The starting design is a nanobody that sits against the helices and loops of Tsr0427, a protein from Cyanophyceae. Every structure and binding effect described here is a computational prediction, not a measurement.

Target: MISKCFDDGPANVILDLSKIEFIDSSGLGILVQLAKKAQERQGQLQIVTNPRVTQTVKLVRLENFLSLQPDLATAIAKISGESPSQ

Starting nanobody: QVKLQESGGGLVQPGESLTLSCAVSVRDLSDYVMGWYRQAPGKQREMVASIFAFGFTIYLDSVKGRFTVSRDNTKNTVKLQMNSLKPEDTAIYYCNAIRLSPSEPGEYWGQGTQVTVSS

The two are predicted to dock like this:
């Protein structure tokens, strides 16, 4: 049984963390895992953040592994920029 | 007060291995994101490996497949197994601990251990 053709429909995900006040180490680990899985499926994980979550992400040096956006509109624009000419 | 003590550095030949160890003076290591950073002469400090409390790991691309980070929350130790060492790996290696807590946040560093890979 051979299949190199997984049909990985669009795997773009927006995760809205704008209303949380705190994220712990296990939550950060899950975010990185999700971002890597999205990339493997040729999609994106875009994270709507707030200043406190952003500060935490920077503290653990994850800002270059996670795509953080200040609001939902910006996160949507990032995903739309990868859509083929539609 | 959080104290971090690195050990295991030294001078090695290319292709050899070293194991760095970090003893952490805390009550519960599971409250911390642990990591290894390095700083070579003339360069900025960079993350080499990070390990979260439940075992998720992140590595610098240039060390993937050669370095392995691990933690033992029972012994409050973190280790970095460094295989297939290259001259480019020459640096001071620092253990790092980050407590993510709304009440007691903190970031802590060891004093570093020198790793030198002869060219």
């Amino acid at each position: 049984m051979i299949s190199k053709c997984f049909d990985d429909g669009p795997a773009n995900v927006i995760l809205d963390l704008s209303k949380i006040e705190f994220i712990d180490s296990s939550g950060l680990g899950i975010l990185v895992q999700l971002a890597k899985k999205a990339q493997e499926r040729q999609g994106q994980l875009q994270i709507v953040t707030n200043p406190r979550v952003t500060q935490t992400v920077k503290l653990v040096r994850l800002e270059n592994f996670l795509s953080l956006q200040p609001d939902l509109a910006t996160a949507i624009a990032k995903i739309s920029g990868e859509s083929p000419s539609q | 007060q959080v104290k971090l003590q690195e050990s295991g550095g030294g001078l090695v030949q290319p292709g050899e291995s070293l194991t760095l160890s970090c003893a952490v003076s805390v009550r519960d290591l599971s409250d911390y994101v642990m990591g290894w950073y390095r700083q070579a002469p003339g360069k900025q400090r960079e993350m080499v490996a990070s390990i979260f409390a439940f075992g998720f790991t992140i590595y610098l691309d240039s060390v993937k497949g050669r370095f392995t980070v691990s933690r033992d929350n029972t012994k409050n130790t973190v280790k970095l197994q460094m295989n297939s060492l290259k001259p480019e790996d020459t640096a001071i290696y620092y253990c790092n601990a980050i407590r993510l807590s709304p009440s007691e946040p903190g970031e802590y560093w060891g004093q570093g251990t020198q790793v030198t890979v002869s060219s």

Residues are numbered sequentially along each chain, not by an antibody scheme. In the nanobody's CDR2 loop, Phe52, Phe54 and Phe56 lie along the target helix running through Ser25 and Val32, while Ile58 meets the target's Leu62 and Phe65. In CDR3, Ile98, Leu100 and Pro102 cover a patch including the target's Phe22, Thr56, Leu59 and Val60. The target's Arg61 rests against framework Tyr37 and forms a salt bridge with CDR3's Glu107. All mutations are in the nanobody.

## Tyrosine at 56

What does changing phenylalanine 56 to tyrosine do? The mutant ranks about level with the starting design, which stays. This CDR2 ring keeps its contact with the target's Val32 and adds Lys36 and Leu62, with no predicted benefit.

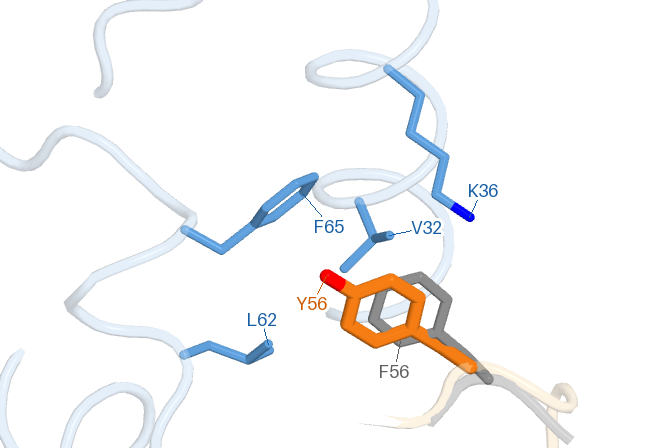
Phenylalanine 56 to tyrosine, with the old binder laid onto the new pose: old side chain gray, new one orange, and target Val32, Lys36, Leu62 and Phe65 blue. Dashes in these pictures mark polar contacts in a single prediction; the text counts only contacts that most of the models share.

## Positions 52 and 101

How do phenylalanine 52 to histidine and serine 101 to arginine fare together? They score about the same as the starting design and are dropped. His52 trades the target's Ser25 and Leu28 for Val60 and Leu62, hydrogen bonding to the Val60 backbone, while the binder's Ile98 loses Val60. Residue 101 only grazes the target's Phe22 either way.

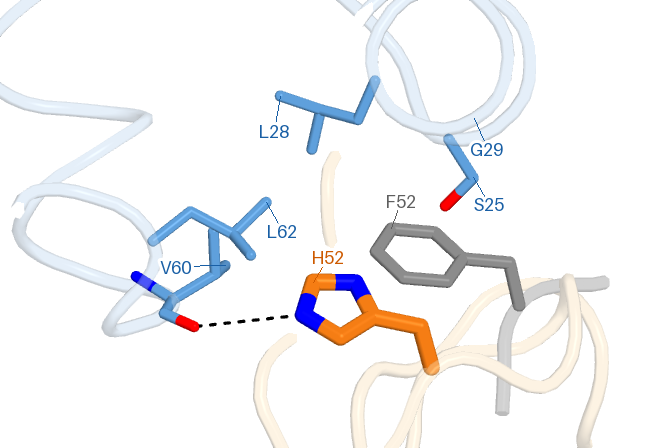
Phenylalanine 52 to histidine, with target Ser25, Leu28, Val60 and Leu62.

## Positions 58 and 98

What follows from isoleucine 58 to phenylalanine with isoleucine 98 to tryptophan? This mutant ranks far worse and is discarded. It has no reliable pose. The isoleucines lay against the target's Leu62 and Phe65, and Leu59 and Val60, respectively; rings may crowd these surfaces, but neither mutation can be singled out.

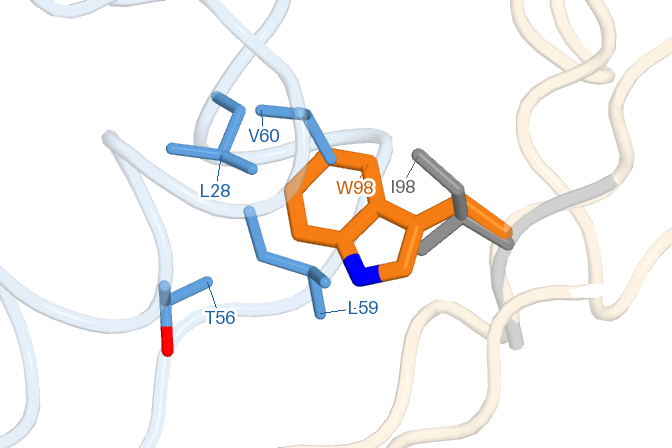
Isoleucine 98 to tryptophan, laid onto the earlier pose, with target Leu28, Thr56, Leu59 and Val60.

## Alanine at 56

What happens with phenylalanine 56 to alanine? The mutant is a far better predicted binder and becomes the best design so far. Where the ring met the target's Val32, alanine meets Gly29 and Gln33. The binder's Tyr32 and Ala53 gain backbone hydrogen bonds to the target's Ser25, and Phe52 gains Gly29, though Leu100 loses Val60. Removing the ring probably lets CDR2 settle closer to the helix, which tyrosine would not allow.

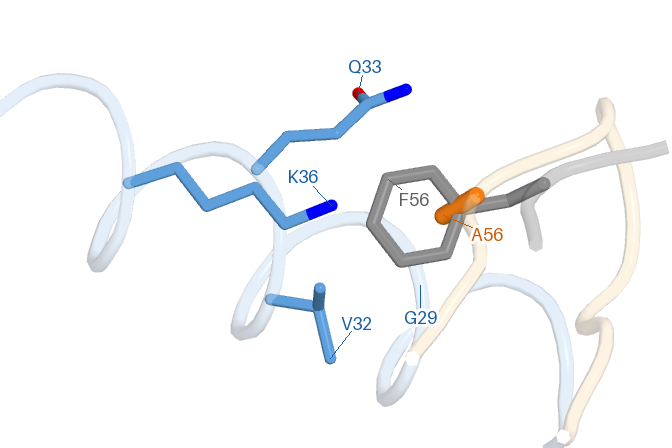
Phenylalanine 56 to alanine, with target Gly29, Val32, Gln33 and Lys36.

## Leucine at 98

How does isoleucine 98 to leucine compare? It scores below the best design so far and is not kept. Both isomers touch the target's Leu59 and Val60, so the contacts leave this unexplained; isoleucine's branching may fit better.

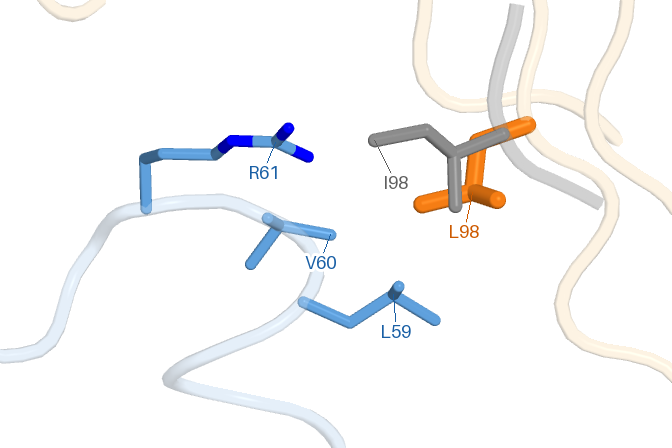
Isoleucine 98 to leucine, with target Leu59, Val60 and Arg61.

## Position 31

What is the effect of aspartate 31 to lysine? Predicted binding is essentially unchanged, and aspartate stays. Neither CDR1 side chain holds a lasting contact with the target, which probably explains why reversing the charge matters so little.

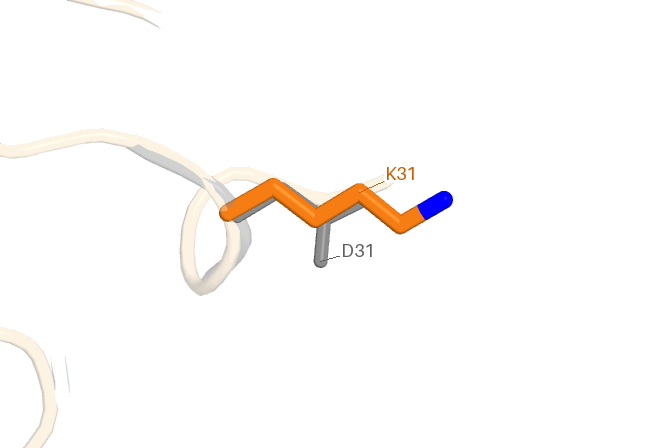
Aspartate 31 to lysine, with no target residue near enough to draw.

## Positions 52 and 98

Where do phenylalanine 52 to lysine and isoleucine 98 to phenylalanine lead? They are predicted to destabilize the complex greatly and are dropped. No dependable pose emerges. Phe52 had covered the target's Leu28, Gly29, Val32 and Leu62, a nonpolar surface likely to resist a charge, and a ring at 98 may crowd Leu59 and Val60. Either could be responsible.

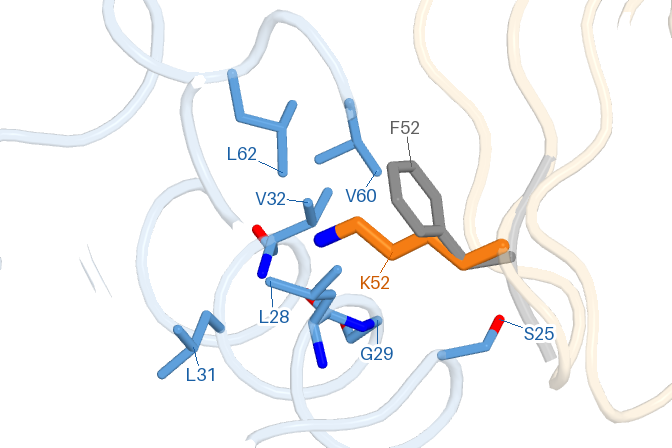
Phenylalanine 52 to lysine, laid onto the earlier pose, with target Leu28, Gly29, Val32 and Leu62.

## Positions 32 and 54

What about tyrosine 32 to isoleucine with phenylalanine 54 to tyrosine? The ranking hardly moves, and neither is kept. Residue 32 still bonds to the target's Ser25 through the backbone, which needs no particular side chain, and the ring at 54 still rests on the target's Ser26.

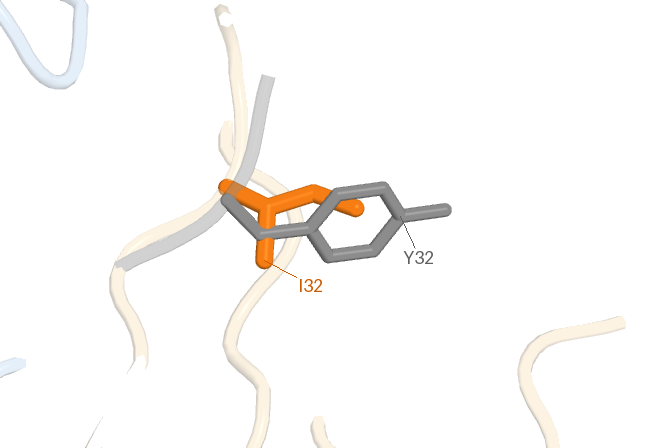
Tyrosine 32 to isoleucine, with no target residue near enough to draw.

## Positions 54 and 100

How does phenylalanine 54 to methionine fare with leucine 100 to phenylalanine? The pair scores far below the best design so far and is discarded. Met54 only brushes the target's Ser26 and Gln33. Phe100 gains the target's Leu28, Leu59 and Val60 but leaves Ser25, and the binder's Tyr32 loses its backbone bond to Ser25. The larger residue may shift the binder, though methionine could contribute.

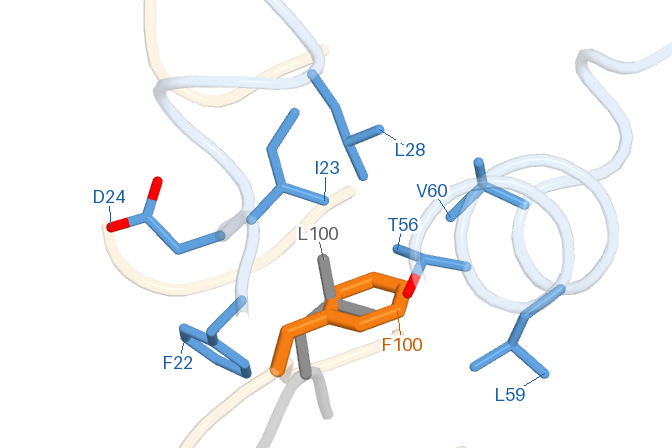
Leucine 100 to phenylalanine, with target Phe22, Asp24, Leu28, Thr56, Leu59 and Val60.

## Position 96

What does asparagine 96 to threonine do? This mutant is predicted to bind more weakly, so asparagine stays. Its faint contact with the target's Arg61 disappears, as does the salt bridge from the binder's Glu107 to that arginine. Losing the bridge may explain the drop.

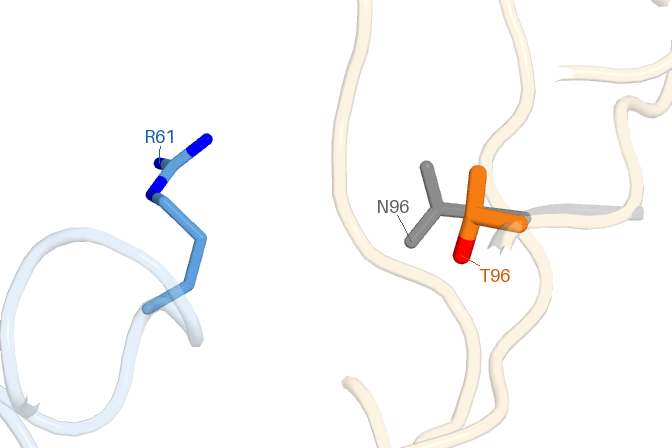
Asparagine 96 to threonine, beside target Arg61.

## Position 105

And proline 105 to glutamine? It is predicted to stabilize the complex and joins Ala56 in the best design so far. Proline only skims the target's Leu59, while glutamine also lightly reaches Phe22 and Thr56. Such faint contacts explain little, though a longer polar side chain may suit this edge of CDR3.

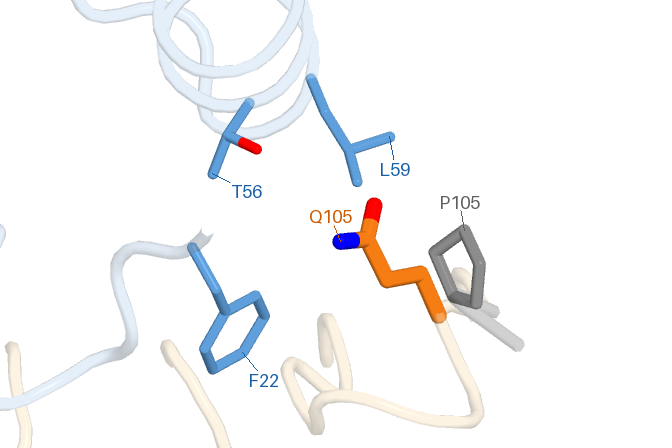
Proline 105 to glutamine, with target Phe22, Thr56 and Leu59.

## Valine at 52

How does phenylalanine 52 to valine rank? It ranks worse and is not kept. Valine retains the target's Leu28 and Gly29 and adds Ser25, but loses Val32 and Leu62. The binder's Tyr32, Val33 and Ala53 lose contacts with Ser25, although Phe54 gains a backbone bond to Gln33 and Leu100 regains Val60. Valine is probably too short to span the ring's site.

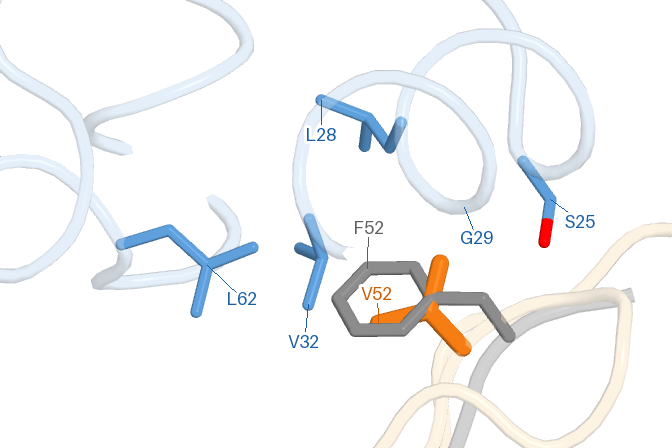
Phenylalanine 52 to valine, with target Ser25, Leu28, Gly29, Val32 and Leu62.

## Positions 58 and 96

What comes of isoleucine 58 to histidine with asparagine 96 to valine? The mutant scores about level, leaving the best design so far unchanged. His58 keeps the target's Leu62 and Phe65 but loses Val32, and the binder's Leu100 gains Phe22. Val96 loses touch with the target's Arg61, yet the salt bridge is not lost as it was with threonine, so asparagine itself seems dispensable.

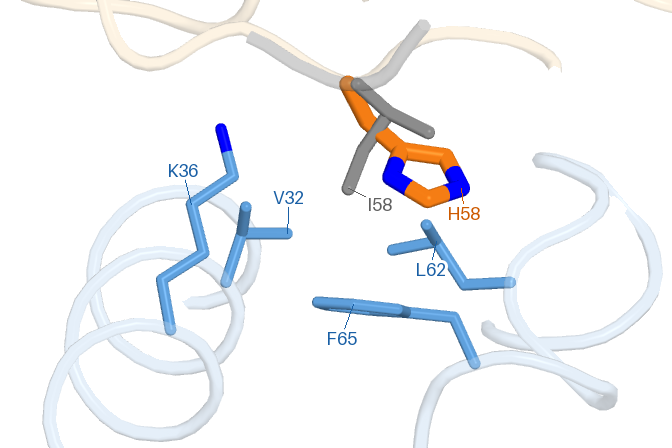
Isoleucine 58 to histidine, with target Val32, Lys36, Leu62 and Phe65.

## Positions 33 and 100

What happens with valine 33 to phenylalanine and leucine 100 to tyrosine? The result is a far poorer predicted binder and is dropped. Its pose is uncertain. Val33 had sat against the target's Ser25 and Val60, and Leu100 against Asp24 and Thr56; one or both sites may lack room for a ring.

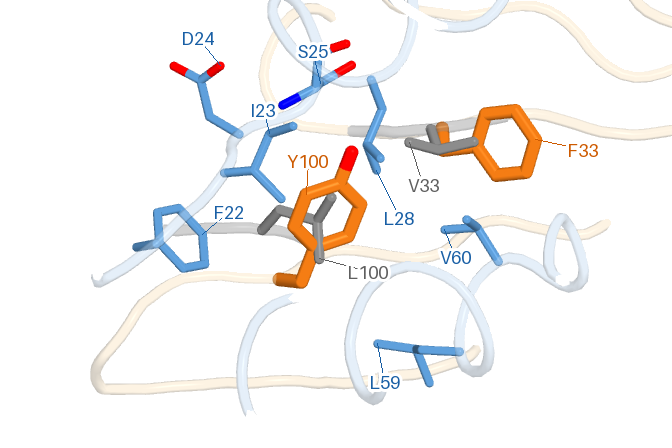
Valine 33 to phenylalanine and leucine 100 to tyrosine, with target Asp24, Ser25, Leu28 and Val60.

## Positions 30 and 54

How do serine 30 to arginine and phenylalanine 54 to asparagine compare? Together they score above the best design so far, and both are carried forward. Asn54 keeps the target's Ser26, adds Gly29 and hydrogen bonds to Gln33, while the binder's Leu100 gains Phe22. Residue 30 only grazes the target's Ser25, before and after. A small amide plausibly suits this polar stretch of helix, but neither mutation is tested alone.

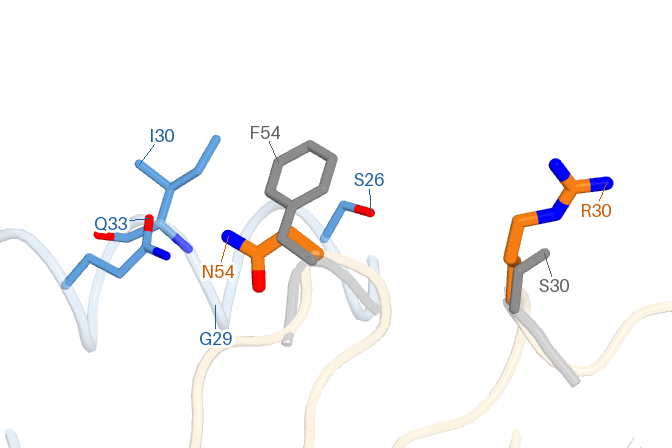
Serine 30 to arginine and phenylalanine 54 to asparagine, with target Ser26, Gly29, Ile30 and Gln33.

## Tyrosine at 58

What does isoleucine 58 to tyrosine do? It ranks about the same, and isoleucine stays. Tyrosine holds the target's Leu62 and Phe65 but not Val32. The binder's Met47 gains Arg61, while Ala56 loses Val32 and Pro102 loses a backbone bond to the target's Arg52. A ring seems tolerable here, pointing to Trp98 as the likelier problem in the earlier pairing with Phe58.

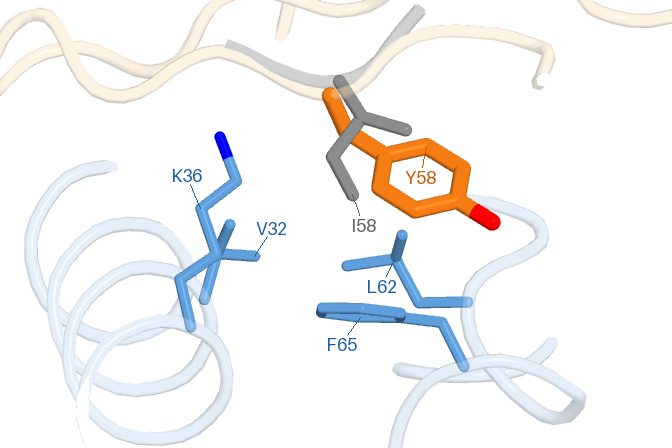
Isoleucine 58 to tyrosine, with target Val32, Lys36, Leu62 and Phe65.

## Position 102

What follows from proline 102 to arginine? Predicted binding stays about level, and the mutation is dropped. Arginine still lies against the target's Phe22, but the backbone bond to the target's Arg52 goes, as does the binder's Leu100 contact with Phe22. Neither appears essential.

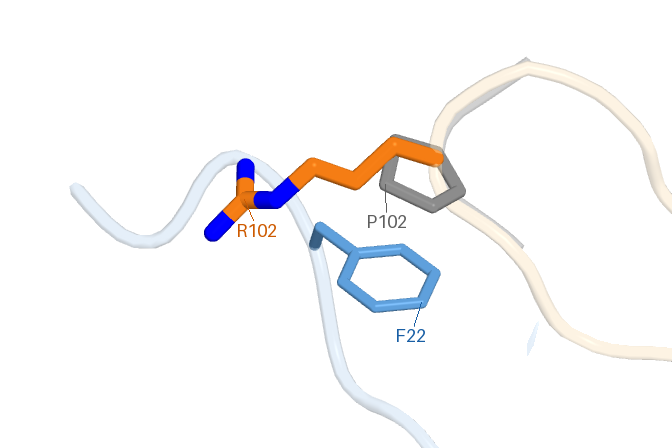
Proline 102 to arginine, beside target Phe22.

## Positions 58 and 98 again

How does isoleucine 58 to alanine fare with isoleucine 98 to arginine? The mutant is predicted to bind more weakly and is not kept. Ala58 retains only the target's Phe65, and Arg98 only Leu59. The binder's Met47 gains Arg61 and Phe65, but Tyr37 loses its hydrogen bond to Arg61, Asn54 loses Ser26, and Pro102 loses its bond to Arg52. Poorer nonpolar coverage is a likely cause, from either mutation or both.

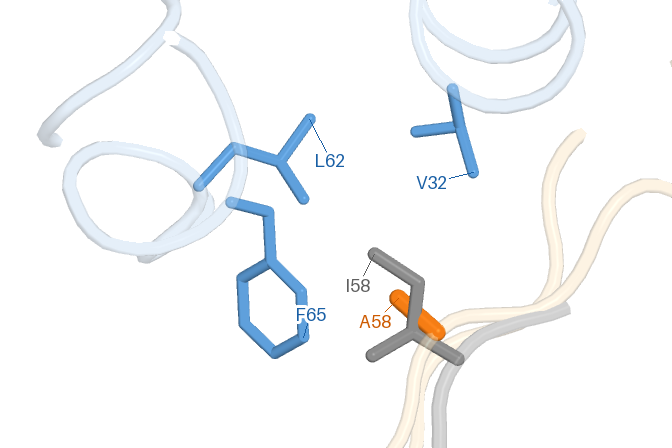
Isoleucine 58 to alanine, with target Val32, Leu62 and Phe65.

## Positions 33 and 53

What about valine 33 to histidine with alanine 53 to tyrosine? This pair ranks far worse and is discarded. His33 keeps the target's Val60 but loses Ser25; Tyr53 keeps its backbone bond to Ser25 but loses Ser26. The binder's Phe52 and Leu100 move onto Ser25, while Tyr32 loses its bond there and Ala56 loses Val32. Added bulk around this serine may disturb the fit, though the two mutations are not separated.

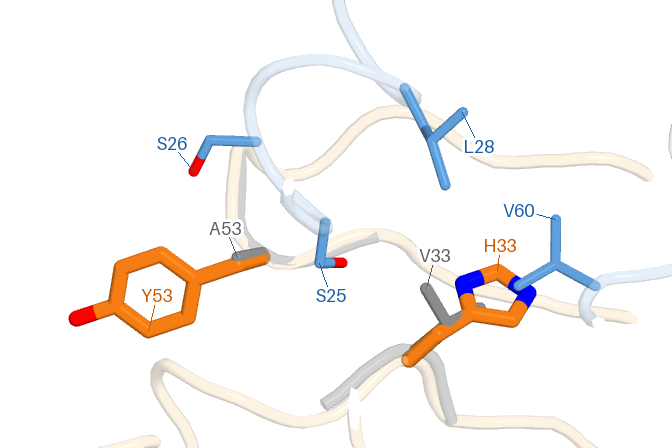
Valine 33 to histidine and alanine 53 to tyrosine, with target Ser25, Ser26, Leu28 and Val60.

## What the target favors

The best design overall carries serine 30 to arginine, phenylalanine 54 to asparagine, phenylalanine 56 to alanine and proline 105 to glutamine. It ranks far better than the start, with a confidently predicted interface in which Gln105 hydrogen bonds to the target's Thr56.

Final nanobody: QVKLQESGGGLVQPGESLTLSCAVSVRDLRDYVMGWYRQAPGKQREMVASIFANGATIYLDSVKGRFTVSRDNTKNTVKLQMNSLKPEDTAIYYCNAIRLSPSEQGEYWGQGTQVTVSS

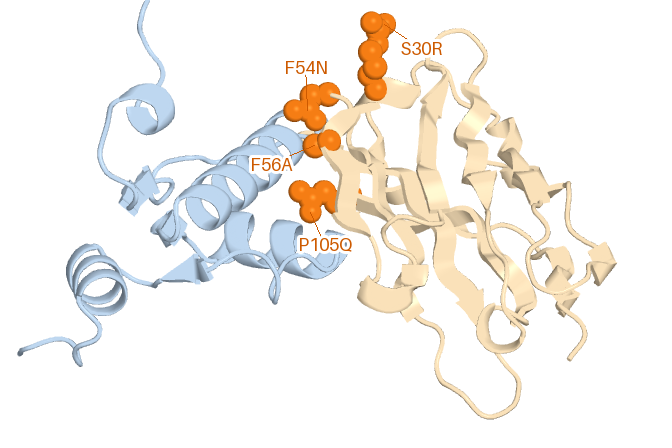
The whole final complex, target pale blue and binder pale orange, with side chains that differ from the start as orange spheres.

The predictions favor a close approach to the target helix bearing Ser25, Gly29 and Gln33: alanine at binder position 56, probably a small polar residue at 54, and backbone bonds from 32 and 53 to Ser25. They favor a ring at 52, where phenylalanine spans the target's Leu28, Val32 and Leu62, and isoleucine at 98 against Leu59 and Val60. Position 58 accepts isoleucine or a ring against Leu62 and Phe65. Glutamine is preferred to proline at 105, and the binder's Tyr37 and Glu107 appear worth keeping around the target's Arg61.

The predictions argue against a ring at 56, valine at 52, threonine at 96 and every replacement tried at 98. Rings at 33, 53 and 100 also look unfavorable, though that evidence comes only from paired mutations.